The target, an archaeal thioredoxin: MNVVKIFVQDTCPNCPPSKELGKELAKKGLNVEVHNIRTPDGLAESLMHDILSTPSTVVFKNGVKVKSYLGITPKIDELLEALT

The starting design, an 89-residue minibinder: NKIRKLRKRRLKRIKRIYKSLSKEFSEELPGKFEKLEKFLQKLINQLDTMSYDNFTDEEFRKYVDMAKGFASILRDNGVDFEISEEDLQ

The predicted pose of the binder on its target:
Amino acid sequence: MNVVKIFVQDTCPNCPPSKELGKELAKKGLNVEVHNIRTPDGLAESLMHDILSTPSTVVFKNGVKVKSYLGITPKIDELLEALT
Amino acid sequence: NKIRKLRKRRLKRIKRIYKSLSKEFSEELPGKFEKLEKFLQKLINQLDTMSYDNFTDEEFRKYVDMAKGFASILRDNGVDFEISEEDLQ
Repeated sequence: MNVVKIFVQDTCPNCPPSKELGKELAKKGLNVEVHNIRTPDGLAESLMHDILSTPSTVVFKNGVKVKSYLGITPKIDELLEALT
Repeated sequence: NKIRKLRKRRLKRIKRIYKSLSKEFSEELPGKFEKLEKFLQKLINQLDTMSYDNFTDEEFRKYVDMAKGFASILRDNGVDFEISEEDLQ
């Protein structure tokens, strides 16, 4: 199962593009999880994956982390390539 | 050598903040956020072994932002916790 995890927070001026990326990926039928690191569950999730900055995107393919984009919003084509 | 002194001071202060966070979670909210308490201990251990050469401004800001996350959770649960602006220099 492929999952794209996006980590954001409310005080993050660079996070809006990652929120939009998440919407675009969901429109394409991908499994997208958006985690707010200001919540207990979102913070725990980010720490489980060593995510210390927002925005960040982590791509999982069949339960295995295949790509991380730390502190930036990747281009959608770049991310889709990581899933192939 | 000024850079090394700055990083040493930042490591000392950020470790103190994380230890205080850990204390507040365990004493004021016992058992409520066990997973976060475990991550706090992991982060404290990482900071205890952090090389000054690796504790750049970028790394410092990451730990600061994360500490604010923990502090926000404490406040949302009725625990008053403040991080001084001087400690963030």

The site centred on a target helix presenting Pro40, Leu43, Ala44, Leu47 and Met48, flanked by loops carrying Arg38 on one side and Asp50 and Leu52 on the other. The binder covered this largely hydrophobic strip with its second and third helices. All structures and effects of swaps were computed, not measured.

## Variant 1: Leu36→Tyr

Leu36, on the binder's second helix, rested against target Pro40, Leu43 and Ala44. Judged against the parent sequence, tyrosine gave greatly diminished predicted binding. No reliable pose emerged, perhaps because a rigid ring with a polar tip fitted this patch poorly. Leucine stayed.

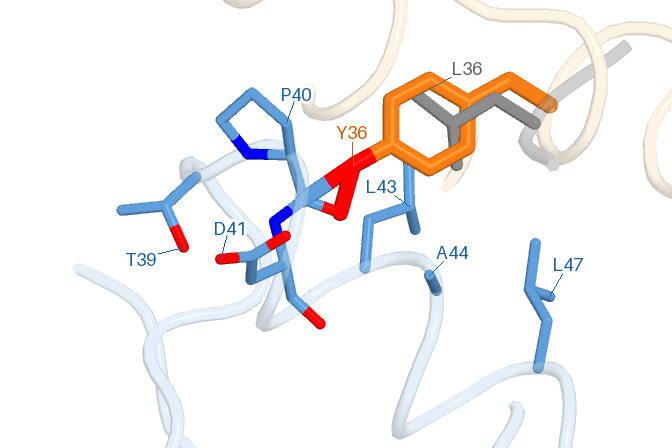
Leu36→Tyr near target Pro40, Leu43 and Ala44, with the old side chain gray, the new one orange and target residues blue. Throughout, dashed lines are the polar contacts of just the one model drawn; only those that persist from model to model count as bonds in the text.

## Variant 2: Met66→Asp

Met66, on the binder's third helix, lay against target Leu43 and Leu52. With aspartate there, the parent sequence was predicted to be much the better binder. The variant could not be placed with confidence, probably reflecting the cost of burying a charge between leucines.

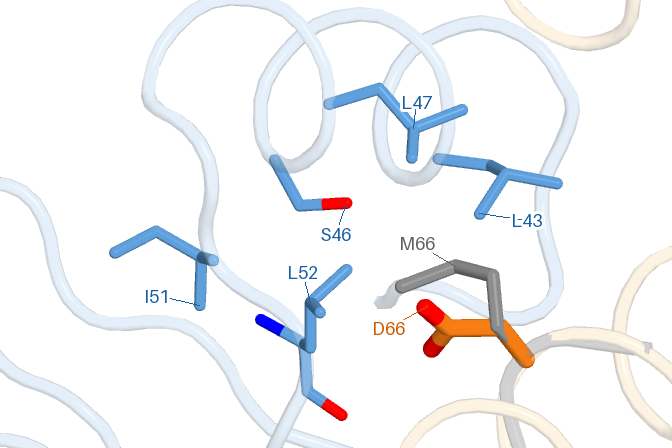
Met66→Asp overlaid on the parent pose, near target Leu43 and Leu52.

## Variant 3: Ser72→Gly

Binder Ser72, also on the third helix, had no consistent contact with the target. With glycine in place, the binder was expected to bind worse. Its docking was uncertain, and no lost contact explained the result, although glycine may have loosened the helix.

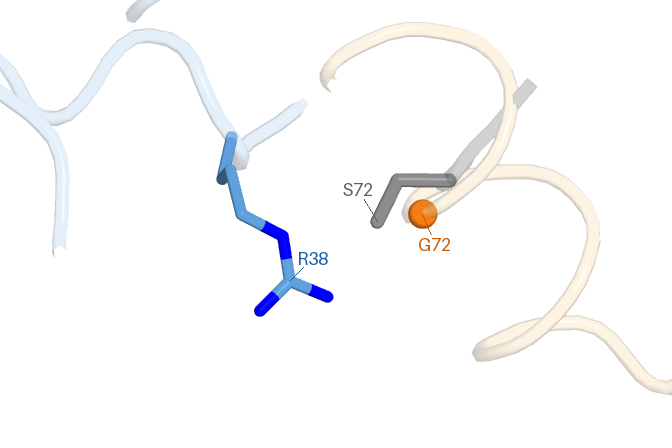
Ser72→Gly near target Arg38.

## Variant 4: Phe70→Lys

Phe70, on the binder's third helix, covered target Leu43 and Leu47. Relative to the parent sequence, lysine sharply reduced modelled binding. The complex had no dependable arrangement, and a charged amine was presumably a poor substitute for a ring over two leucines.

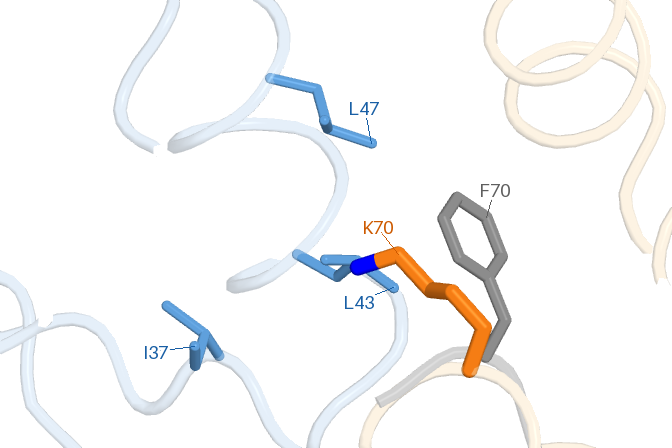
Phe70→Lys overlaid on the parent pose, near target Leu43 and Leu47.

## Variant 5: Tyr63→Val

Binder Tyr63 sat on the third helix without steadily touching the target. The swap left the parent sequence far ahead in predicted binding. No trustworthy pose was found, and direct contacts offered no explanation. The tyrosine may have supported the binder's own fold, which a smaller, β-branched residue could have disturbed.

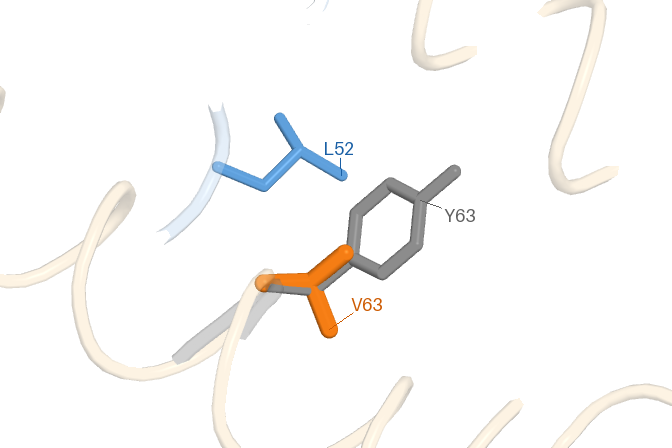
Tyr63→Val overlaid on the parent pose, with target Leu52.

## Variant 6: Gly69→Arg

Gly69, on the binder's third helix, only grazed target Arg38 and Leu43. Carrying arginine, the binder was expected to bind far worse. Its position was unresolved, but a positive charge near target Arg38 and the hydrophobic Leu43 seemed a likely liability.

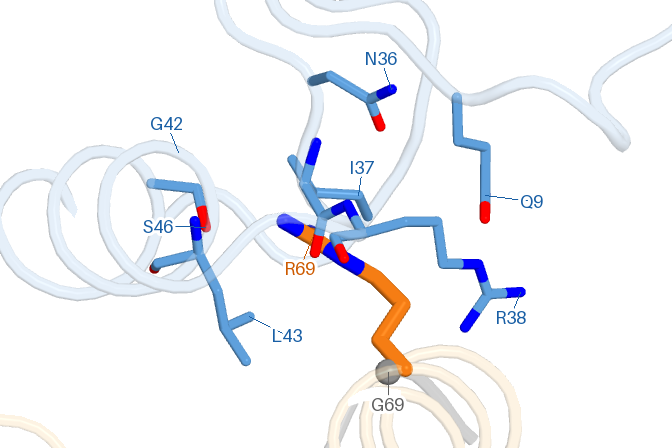
Gly69→Arg overlaid on the parent pose, near target Ile37, Arg38 and Leu43.

## Variant 7: Lys62→Arg, Gly69→Trp and Phe70→Leu

Along the binder's third helix, Lys62 leaned on target Leu52, Gly69 skimmed Arg38 and Leu43, and Phe70 met Leu43 and Leu47. Against the parent sequence, the three swaps lowered predicted binding. None of the new side chains could be located reliably. Losing the Phe70 ring may have cost packing, but its effect could not be separated from the others.

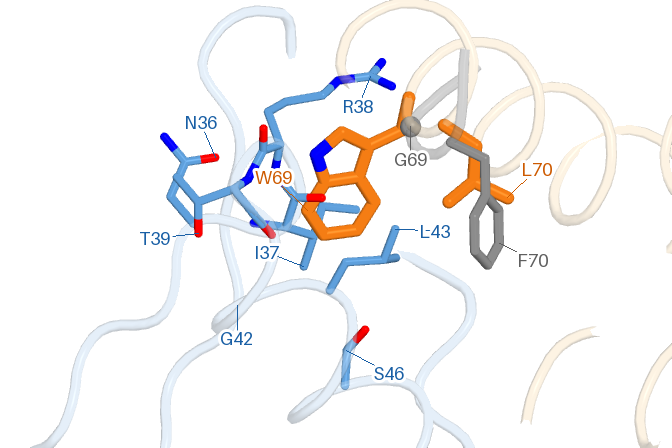
Gly69→Trp and Phe70→Leu overlaid on the parent pose, near target Ile37, Arg38 and Leu43.

## Variant 8: Lys62→Arg, Gly69→Trp and Ser72→Glu

This variant again changed binder Lys62, against target Leu52, and Gly69, near Arg38 and Leu43, now along with Ser72, which had no regular partner. The parent sequence remained the better binder in the prediction. The pose was again uncertain and no single swap could be blamed, but retaining Phe70 was not enough to make this combination work.

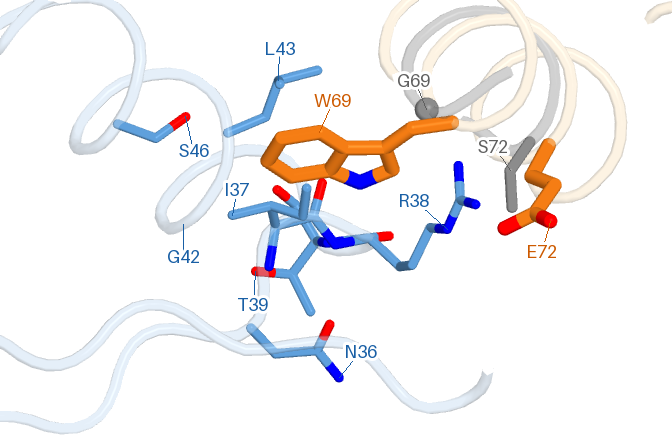
Gly69→Trp and Ser72→Glu overlaid on the parent pose, near target Ile37, Arg38 and Leu43.

## Variant 9: Asp65→Val

Asp65, on the binder's third helix, made only glancing contact with target Arg38. With valine in place, the binder was predicted to bind better, and this variant became the parent sequence. Val65 brushed target Gln9, Ile37 and Leu52. Such light contacts suggested that the gain owed more to removing a charge from a mostly nonpolar neighbourhood than to tight packing.

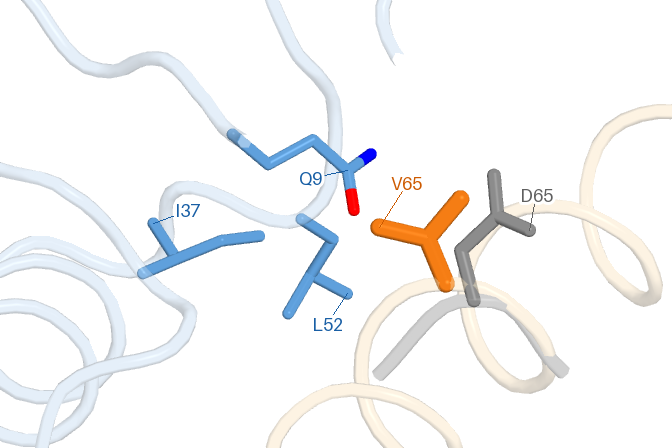
Asp65→Val near target Gln9, Ile37 and Leu52.

## Variant 10: Leu43→Asp, Met66→Trp and Gly69→Asn

The binder's own Leu43, on its second helix, just reached target Leu47. Binder Met66 now lay on target Leu47 and Leu52, while Gly69 grazed target Ile37, Arg38 and Leu43. Compared with the parent sequence, these swaps diminished computed binding.

Asp43 made no lasting contact, Trp66 kept the methionine's partners, and Asn69 settled on target Leu43. The salt bridge from binder Lys42 to target Asp50 disappeared. That loss or the new charge near the hydrophobic strip could have contributed, though neither was isolated.

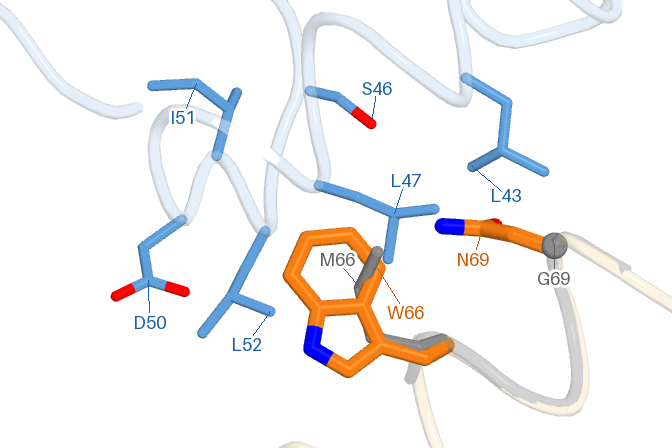
Met66→Trp and Gly69→Asn near target Leu43, Leu47 and Leu52, with the parent binder overlaid on the new pose.

## Variant 11: Ser72→Glu

In the parent sequence, binder Ser72 now rested against target Arg38. The glutamate variant was predicted to fall far short of that parent. It yielded no credible pose, and the contacts did not explain why, since an acid beside arginine might have formed a salt bridge.

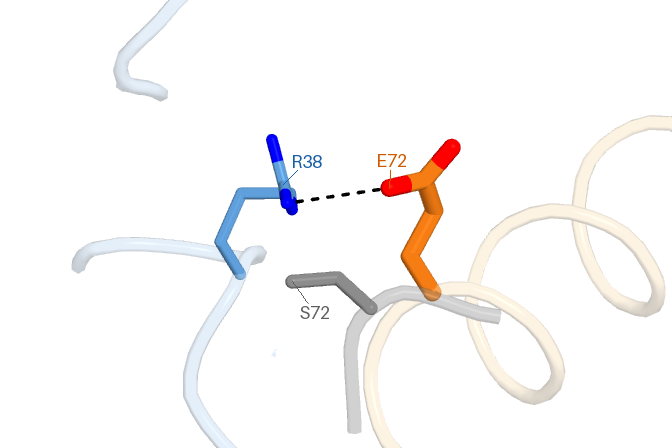
Ser72→Glu near target Arg38.

## Variant 12: Lys62→Arg

Binder Lys62 lay along target Leu52. With arginine as the only swap, the binder was expected to bind less well, so lysine stayed. Arg62 kept the Leu52 contact, but binder Lys42 lost its salt bridge to target Asp50. In this background, arginine apparently cost an interaction without supplying another.

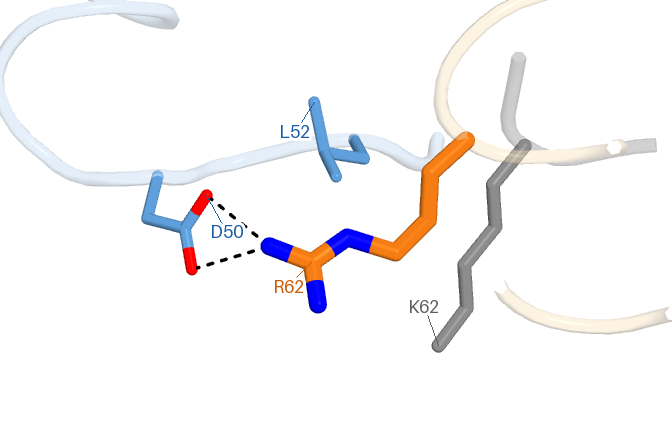
Lys62→Arg near target Asp50 and Leu52.

## Variant 13: Gly69→Trp, Ser72→Glu and Ile73→Phe

On the binder's third helix, Gly69 skimmed target Ile37, Arg38 and Leu43, Ser72 met Arg38, and Ile73 covered Thr39, Pro40 and Leu43. Judged against the parent sequence, the combination greatly improved predicted binding, and all three swaps were carried forward.

Trp69 spread across target Ile37, Leu43, Ile51, Leu52, Ser53 and Thr54. Phe73 kept the isoleucine's partners, and Glu72 only brushed target Gln9 and Arg38. Binder Val65 closed onto target Leu52, and binder Asp76 formed a salt bridge with Arg38. On the second helix, Leu36 let go of target Pro40, and Phe39 of Ala44 and Met48.

The indole plausibly filled space between the target's helix and loops, but it could not be credited alone. Trp69 and Glu72 had also appeared in variant 8, which had Arg62 and lacked Val65 and Phe73, so the neighbours seemed to matter.

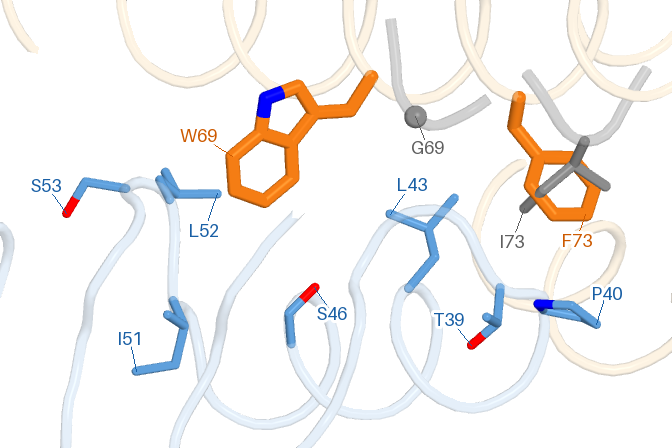
Gly69→Trp and Ile73→Phe near target Pro40, Leu43, Ile51, Leu52 and Ser53.

## Variant 14: Lys62→Arg

Binder Lys62 still leaned on target Leu52. This time the arginine variant outperformed the parent sequence in modelled binding and replaced it. Arg62 held Leu52 and added a salt bridge to target Asp50. The same swap had hurt in variant 12, so the remodelled interface had probably brought the carboxylate within the arginine's reach.

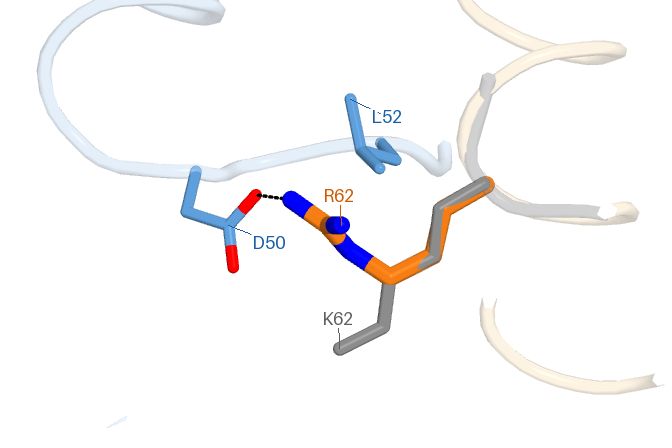
Lys62→Arg beside target Asp50 and Leu52.

## Variant 15: Phe70→Gln

Binder Phe70 now sat against target Leu47. With glutamine there, the binder was predicted to bind worse, and the swap was dropped. Gln70 still met Leu47, but a polar amide was probably a poorer partner for leucine than the ring had been.

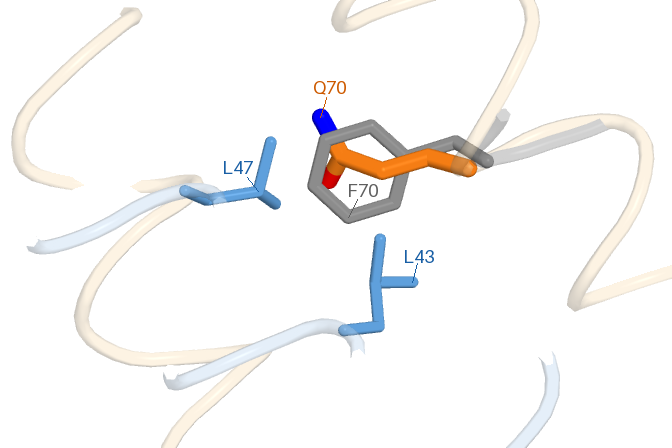
Phe70→Gln near target Leu43 and Leu47.

## Variant 16: Asp76→Trp

Asp76, on the binder's third helix, held the salt bridge to target Arg38. After this swap, the parent sequence was by far the better predicted binder. Trp76 lay against Arg38, and binder Leu36 regained target Pro40, but this packing apparently could not replace the charge pair.

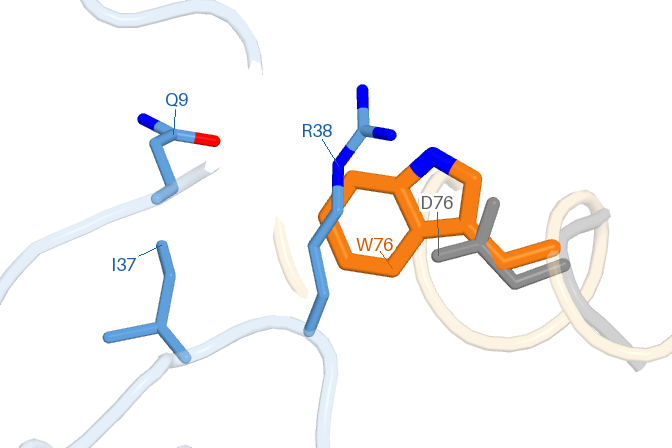
Asp76→Trp with target Gln9, Ile37 and Arg38.

## The final design

Variant 14 was the best overall, with predicted binding far better than at the start. It carried Lys62→Arg, Asp65→Val, Gly69→Trp, Ser72→Glu and Ile73→Phe, and its interface was modelled with confidence.

Its sequence: NKIRKLRKRRLKRIKRIYKSLSKEFSEELPGKFEKLEKFLQKLINQLDTMSYDNFTDEEFRRYVVMAKWFAEFLRDNGVDFEISEEDLQ

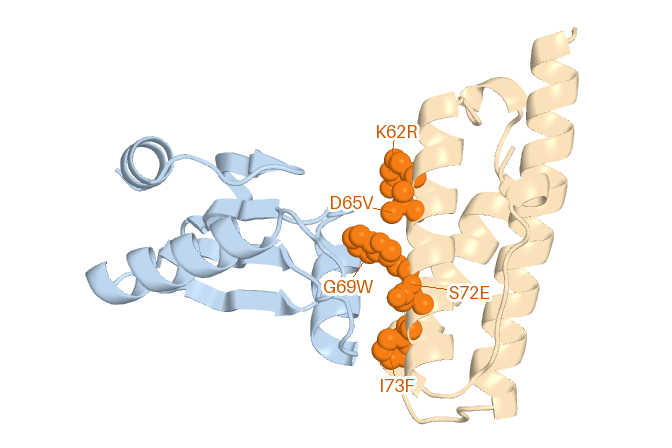
The final complex, with the target pale blue, the binder pale orange and side chains that differ from the start as orange spheres.

## What the target wanted

The predictions favored a hydrophobic centre with a salt bridge at either end. Binder Leu36 covered target Leu43 and Ala44, Phe39 and Phe70 met Leu47, Val65 and Met66 met Leu52, and Phe33 and Phe73 rested on Pro40. Trp69, favored in the company of Val65, Glu72 and Phe73, reached from target Ile37 and Leu43 to the Ile51–Thr54 loop. At the edges, binder Asp76 paired with target Arg38 and Arg62 with Asp50, although Arg62 helped only after the centre had been repacked.

The predictions went against charge at binder positions 66 and 69, charged or polar residues at 70, tyrosine at 36 and trading the acid at 76 for bulk. They also disfavored glycine at 72, glutamate introduced there alone, and valine in place of Tyr63, even though that tyrosine had no steady contact with the target.